Scientist: The target is 8-oxo-dGTP diphosphatase from Gracilimonas: MSGERLTGKVRLRACGLLIEDGKLLLVELHSPVNKAWTWLPPGGGVEFGETLEEALVREFKEETGLVISVDDRVKVNEVITPKIHAVEFYFRVKRERGQLGLGSDPELEEDKQLLRNIDFFTREELKNMTVAPDFLFELDF

The starting binder is: QETYEELEDRLFEKAEEFQEKYGVDFFDQIMIFFMEAESGNGLPSKEELEEMIDIIDELEEEEEEKQ

This is the structural model for those sequences.
């Protein structure tokens, strides 16, 4: 259930790199720093009792509507500040079924209010966007 | 008036209250906020903290309008 502490814990996140036809799937979240939206791979926090793969499949479904399979781990990224500590695991993933937008269930509308858009982008398109994390610019696709 | 730490604590309190009230996970937004701080070292300025609090307030108003 939502409402977990945001500080004082190490948060594990599982994130997926879905590449199709030379484009990377990204979701858009609001970024308060630049008062703009930031694009990043789908993913989220690992809940107690989940493996990284289980969390990634669940989060991918919730955010994109897609059912995915998880391949190899590509990168471990750490975000550490005095209050925030996250360890992120980035996996290459494949779409098994679904079309973008299937997660638009009215019961999930509140979860989606923090996401603005979902789309595929070429490597060249990333150069004109606000994208996180930085290693995506070095990713080959 | 508020010290940096008091303002930071207020930000986290508002974010956690929003999560509880609306059943959402706000961690990703907070993480990105800290990662993209202008300082480049994960420490937002007091002004950035105040802006994030305002954004949470705006999101809350939007949720109330949907109710």
């Amino acid at each position: 259930m939502s409402g977990e502490r945001l500080t004082g814990k190490v948060r594990l996140r599982a994130c997926g790199l879905l590449i199709e036809d030379g484009k990377l799937l990204l979701v858009e979240l609001h970024s308060p720093v630049n008062k703009a939206w930031t694009w990043l791979p789908p993913g989220g926090g690992v809940e107690f009792g989940e493996t990284l793969e289980e969390a990634l499949v669940r989060e991918f479904k919730e955010e994109t509507g897609l059912v995915i399979s998880v391949d190899d781990r590509v990168k471990v990224n750490e975000v550490i500040t005095p209050k925030i500590h996250a360890v992120e695991f980035y996996f290459r993933v494949k779409r098994e079924r679904g079309q973008l937008g299937l997660g638009s269930d009215p019961e999930l509308e509140e979860d989606k209010q923090l996401l603005r858009n979902i789309d595929f982008f070429t490597r060249e398109e990333l150069k004109n966007m606000t994208v996180a994390p930085d290693f995506l610019f070095e990713l080959d696709f | 008036q508020e010290t940096y730490e008091e303002l930071e604590d207020r930000l986290f309190e508002k974010a956690e209250e929003f999560q509880e009230k609306y059943g959402v996970d706000f961690f990703d937004q907070i993480m990105i906020f800290f990662m993209e701080a202008e300082s480049g070292n994960g420490l937002p300025s007091k002004e950035e903290l105040e802006e994030m609090i305002d954004i949470i307030d705006e999101l809350e108003e939007e949720e109330e309008e949907k109710q």

Colleague: Every structure and binding effect here comes from computation, not experiment.

Scientist: The first round makes E16D, Q29Y and E51A in the binder. Glu16 contacts target Arg5 and Leu6, Gln29 touches target Leu29 and Leu114, and Glu51 pairs with target Lys35. Is complex formation favoured?

Colleague: Disfavoured, in the prediction. No reliable pose emerges, though losing the Lys35 salt bridge may contribute.

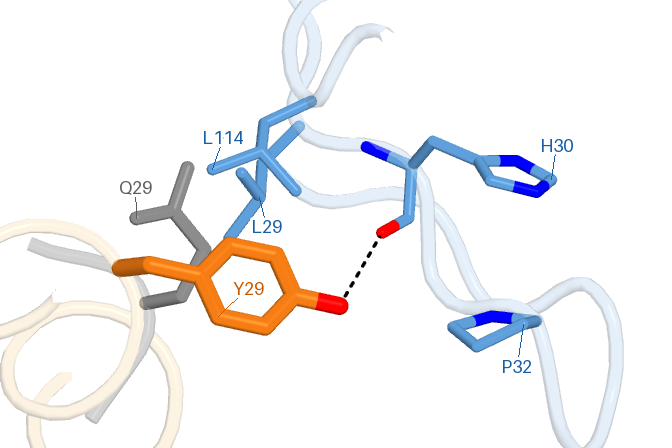
Q29Y near target Leu29 and Leu114, with the old side chain gray, the new one orange and target residues blue. Throughout, dashed lines are the polar contacts of just the one model drawn; the description keeps to bonds found in a majority of the models.

Scientist: Next come Q19Y, D28L and I32R. Gln19 hydrogen-bonds to target Glu4's backbone, Asp28 pairs with target Arg13, and Ile32 rests on target Leu29, Thr38 and Leu40. What is the expected effect?

Colleague: Much weaker predicted binding, with uncertain placement. Removing a salt bridge and pushing charge into a greasy patch could both hurt.

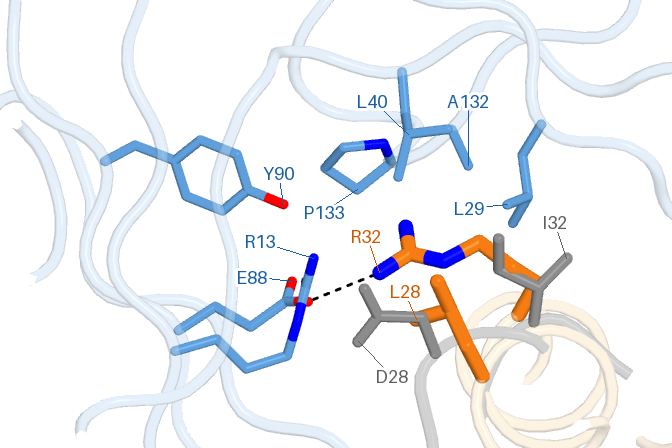
I32R and D28L near target Arg13, Leu29 and Leu40.

Scientist: Do F27D and E36M improve affinity? Phe27 lies against target Leu6, Arg11, Arg13, Ile84 and Ala86, while Glu36 hydrogen-bonds to target Ser31 and Thr38.

Colleague: No, predicted affinity is poorer. Without a dependable pose, the cause is unclear.

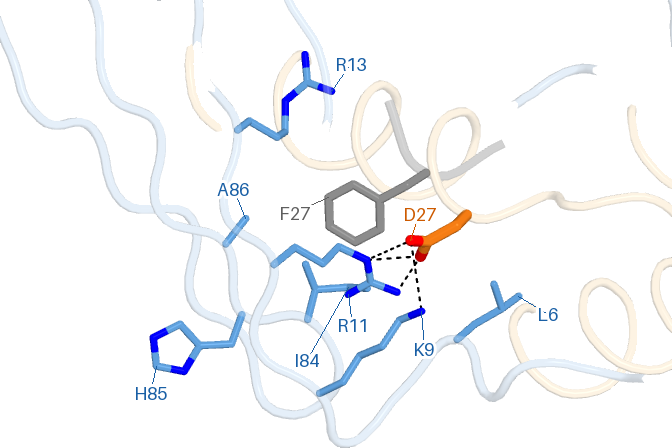
F27D near target Leu6, Arg11 and Ile84.

Scientist: Does F27D weaken binding alongside F34Y and N41H? Phe34 touches target Thr81 and Ile84; Asn41 has no steady partner.

Colleague: No, modelled binding looks about the same. The binder shifts, Tyr34 keeps those neighbours, His41 stays free, and Asp27 pairs with target Lys9 and Arg11. Salt bridges may offset the lost ring. The starting design stays.

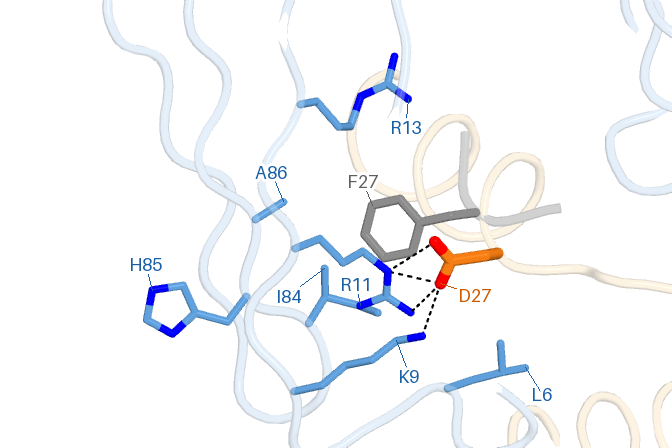
F27D near target Lys9 and Arg11.

Scientist: Are E8K and F27Y bad news? Glu8 touches target Lys83, and Phe27 spans target Leu6 and Arg11.

Colleague: Yes, very bad news for predicted binding. The pose is unresolved, but Lys8 might repel target Lys83.

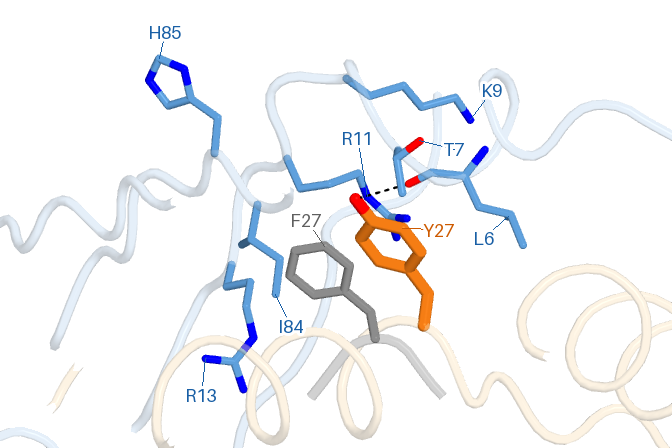
F27Y near target Leu6, Arg11 and Arg13.

Scientist: Do Q29F, M31Y and M35V favour the complex? Gln29 meets target Leu29 and Leu114, Met31 reaches target Arg13, Val79 and Glu88, and Met35 shares Val79.

Colleague: They are predicted to disfavour it, and no clear pose forms. Perhaps these stiffer side chains fit less well than flexible methionines.

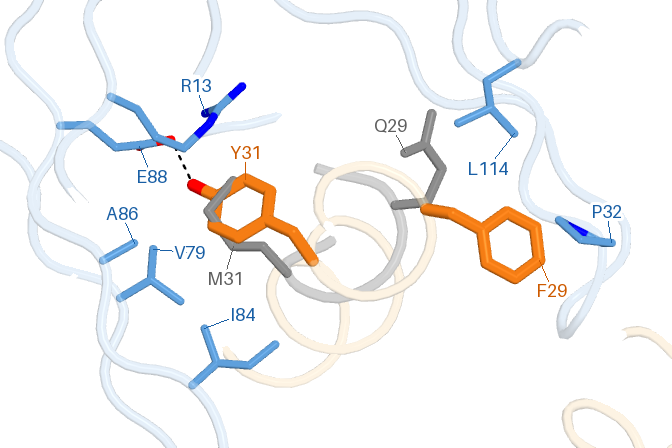
M31Y and Q29F near target Arg13, Val79 and Leu114.

Scientist: What should I expect from F12T, Y22K and F27I? Phe12 covers target Leu6, Thr7, Lys83 and Ile84, Phe27 shares Leu6 and Ile84, and Tyr22 has no regular contact.

Colleague: Binding is expected to diminish. Placement is doubtful, but removing both rings may leave that hydrophobic patch uncovered.

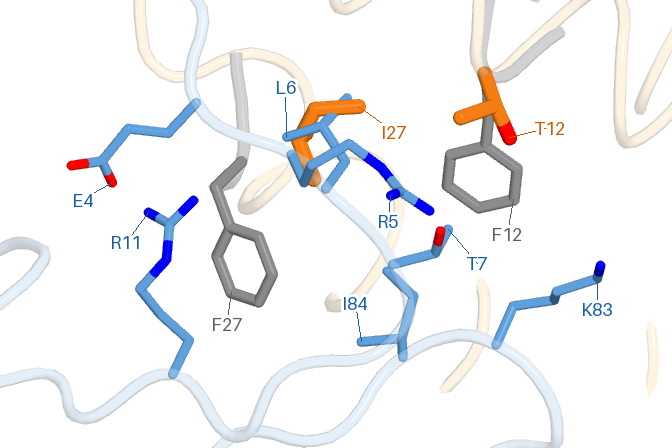
F12T and F27I, laid onto the earlier pose, near target Leu6, Lys83 and Ile84.

Scientist: Do M31I and E36M give better affinity? Met31 touches target Arg13, Val79 and Glu88, and Glu36 bonds to target Ser31 and Thr38.

Colleague: Yes, predicted affinity improves, making this the best design so far. The binder shifts, setting Ile31 against target Arg11 and Ala86, and Met36 against target Thr38. Nonpolar packing may suit this seating, though E36M also appeared in a losing round, so neither earns sole credit.

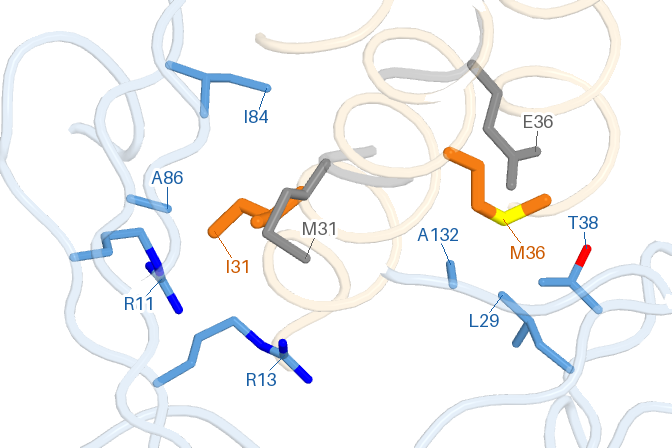
M31I and E36M near target Arg11, Thr38 and Ala86.

Scientist: On that design, do E20D, I31A and L59A weaken binding? Glu20 is free, Ile31 touches target Arg11 and Ala86, and Leu59 touches target Leu108 and Lys112.

Colleague: Yes, greatly, by prediction. No convincing pose remains; the two alanines probably leave gaps.

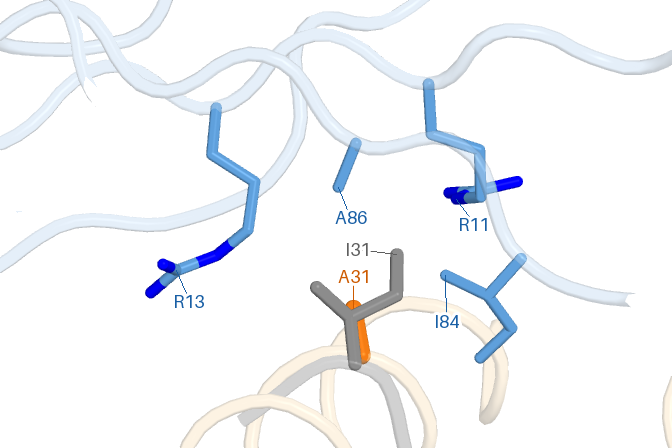
I31A near target Arg11 and Ala86.

Scientist: Are A15I and E62W bad news? Ala15 grazes target Leu6, and Glu62 contacts target Glu109 and Lys112, close to the like-charged Asp111.

Colleague: Yes, computed binding falls. Ile15 reaches target Leu6 and Trp62 lies on target Lys112, but the binder moves, parting Phe26 from target Leu114 and loosening Asp28's packing on target Arg13. Those losses may outweigh the gains.

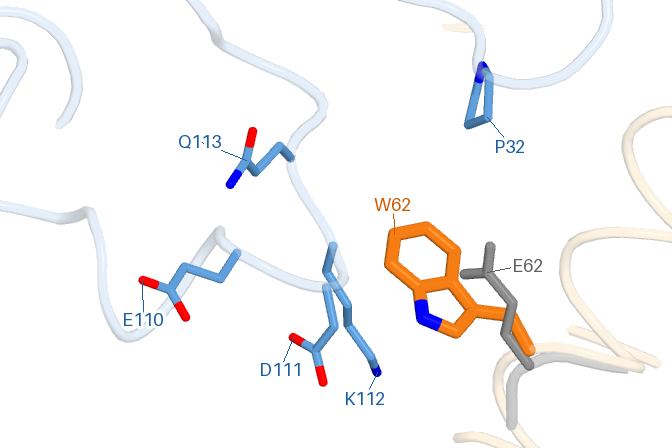
E62W near target Asp111 and Lys112, with the old binder laid onto the new pose.

Scientist: Is the complex favoured by A15Y and M35I? Ala15 skims target Leu6, and Met35 sits on target Val79 and Glu88.

Colleague: It is strongly disfavoured in the model, with no settled pose. Bulk at 15 or branching at 35 could be responsible; each has now appeared in two losing rounds.

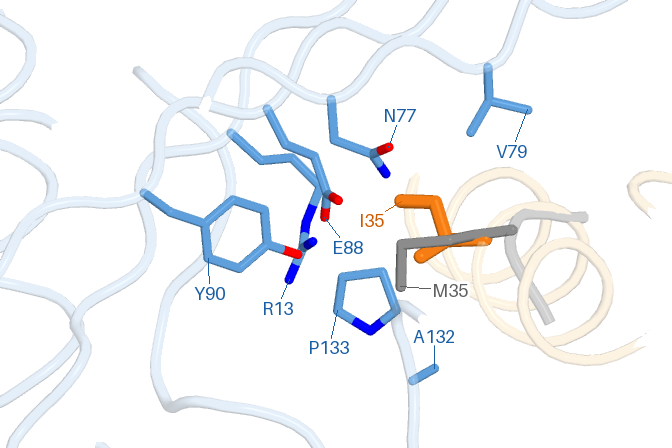
M35I near target Val79 and Glu88.

Scientist: What is expected of E38Q, S39E and G40K? Glu38 brushes target Glu78, Val79 and Ile80, Ser39 hardly reaches target Pro133 and Asp134, and Gly40 has no partner.

Colleague: They are expected to enhance binding, and all are kept. Gln38 hydrogen-bonds to the backbone of target Glu78 and Ile80, plausibly because an amide can donate as well as accept. Glu39 meets target Pro133 and bonds to Asp134's backbone despite their shared charge. Lys40 stays free.

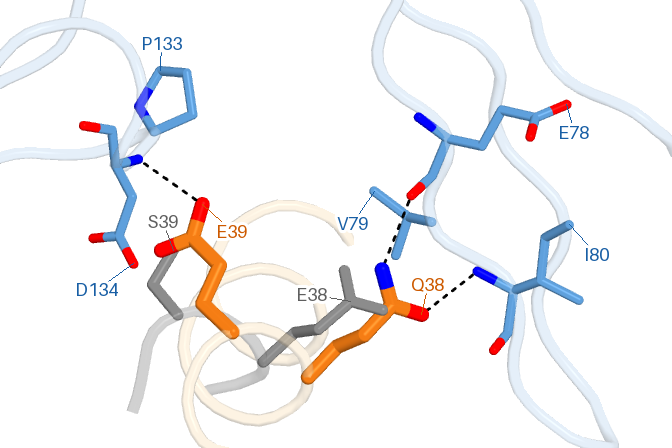
E38Q and S39E near target Glu78, Ile80 and Asp134.

Scientist: Do F27E, Q29Y and E48D beat the best design so far? Phe27 now touches target Glu4, Arg5, Leu6 and Arg11, Gln29 touches target Leu29 and Leu114, and Glu48 is unengaged.

Colleague: Yes, predicted affinity rises, so these carry forward. Glu27 pairs with target Arg5 and Arg11, Tyr29 lies on both leucines, and Asp48 meets target Val33 and pairs with Lys35. Matching those positive charges likely helps.

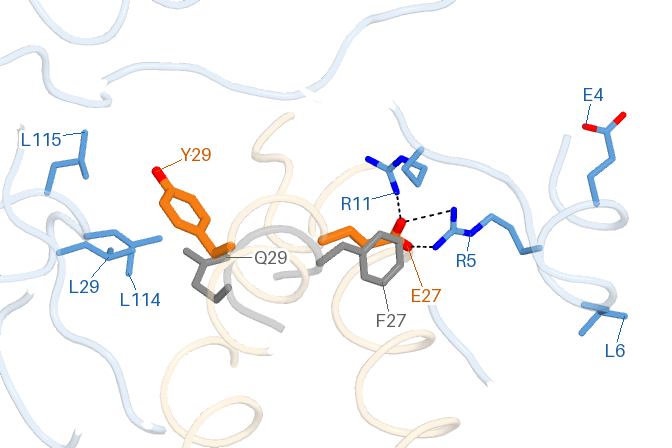
Q29Y and F27E near target Arg5, Arg11, Leu29 and Leu114.

Scientist: Do E16D and E50Q weaken binding? Neither glutamate currently holds the target.

Colleague: No, they are predicted to strengthen it, and both stay. Asp16 hydrogen-bonds to the backbone of target Gly3 and Glu4, while Gln50 makes no lasting contact. The shorter acid may suit this pose; E16D's earlier loss came with different companions.

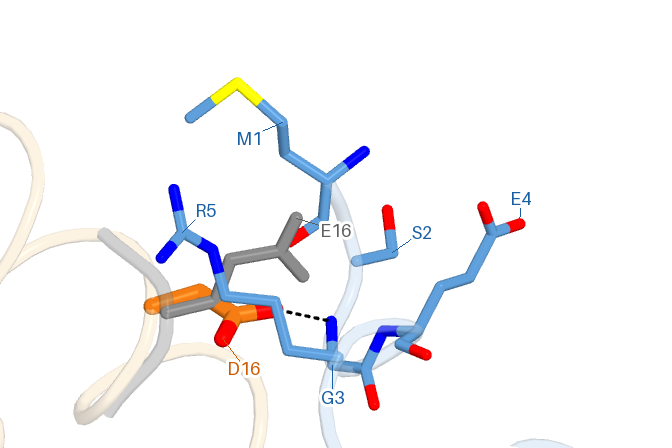
E16D near target Gly3, Glu4 and Arg5.

Scientist: Are L7I, V24I and F26L bad news? Leu7 has no target partner, Val24 grazes target Asp111, and Phe26 rests on target Leu114.

Colleague: Yes, predicted binding drops sharply. Neither isoleucine engages, Leu26 scarcely reaches target Leu114, and binder Ile55 loses it too. That leucine seems to need broad cover.

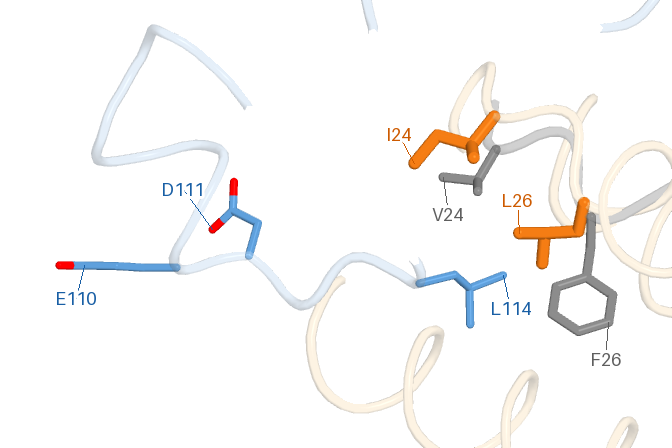
V24I and F26L near target Asp111 and Leu114.

Scientist: Do E8D, I32V and F33L favour the complex? Glu8 touches target Lys83, Ile32 target Arg13 and Leu40, and Phe33 target Leu29, Ser31 and Pro32.

Colleague: They heavily disfavour it, by prediction. Asp8 pairs with target Lys83, but binder Glu5 lets go. Val32 moves to target Leu29, Trp37 and Thr38, and Leu33 touches only Trp37. The smaller side chains probably fill the site poorly.

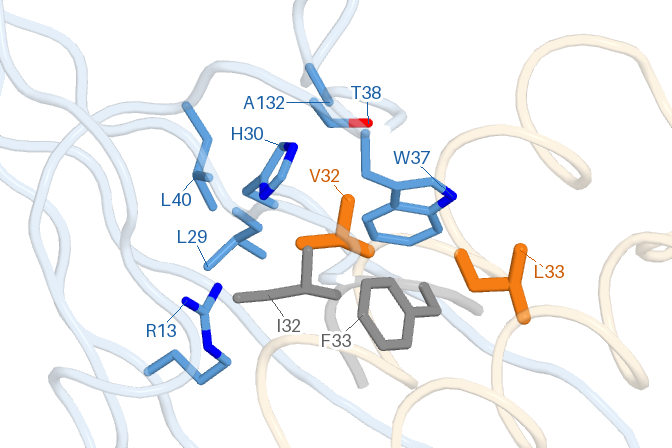
I32V and F33L near target Leu29, Trp37 and Leu40.

Scientist: What effect is expected from M36E, E39K and E51L? Met36 contacts target Ser31, Asn34, Thr38 and Ala132, Glu39 bonds to target Asp134's backbone, and Glu51 pairs with target Lys35.

Colleague: A large predicted loss, with no trustworthy pose. Forfeiting that packing, hydrogen bond and salt bridge together could explain it.

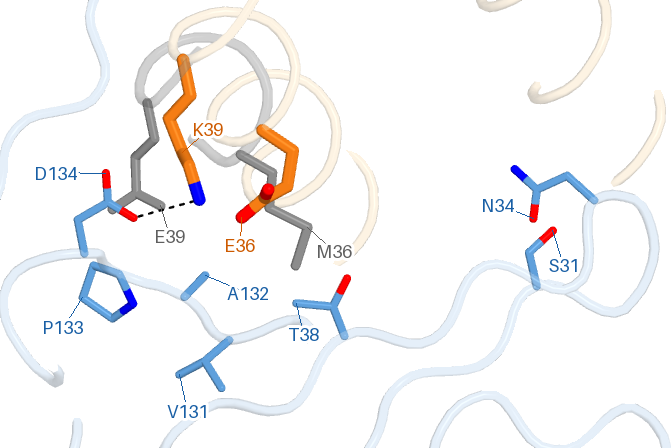
M36E and E39K near target Thr38, Ala132 and Asp134.

Scientist: Which design is best overall?

Colleague: The one completed by E16D and E50Q, predicted to bind far better than the start: QETYEELEDRLFEKADEFQEKYGVDFEDYIIIFFMMAQEKNGLPSKEDLQEMIDIIDELEEEEEEKQ

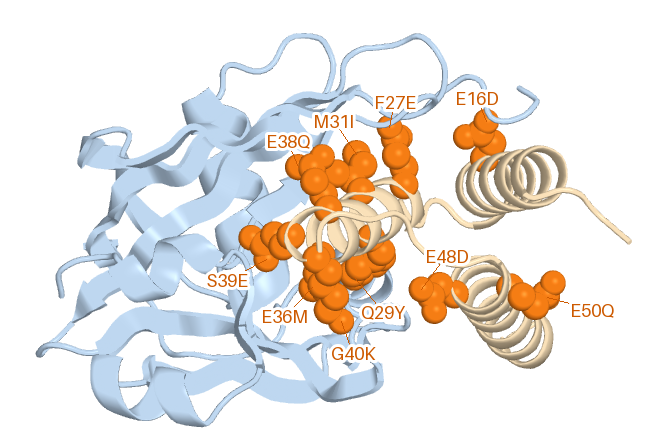
The final complex, with the target pale blue, the binder pale orange and changed side chains as orange spheres.

Scientist: What does this target want from a binder?

Colleague: The predictions favour a well-filled hydrophobic face on the second helix: rings at binder positions 26, 29 and 33 over target Leu29 and Leu114, isoleucines at 31 and 32 near target Arg13, and methionines at 35 and 36 by target Ala132. Binder Phe12 covers target Leu6 and Ile84.

Around that face, they favour binder acids at 27 and 28 for target Arg11 and Arg13, at 48 and 51 for target Lys35, and at 5 and 9 for target Lys83. Binder Asp16, Gln38 and Glu39 hydrogen-bond to the target's backbone.

They argue against shrinking the hydrophobic side chains at 26 and 31 to 33, bulk at 15, branching at 35, positive charge at 8 or 32, and losing the acid at 28 or 51. Since substitutions always came in groups, each single-position preference remains an inference.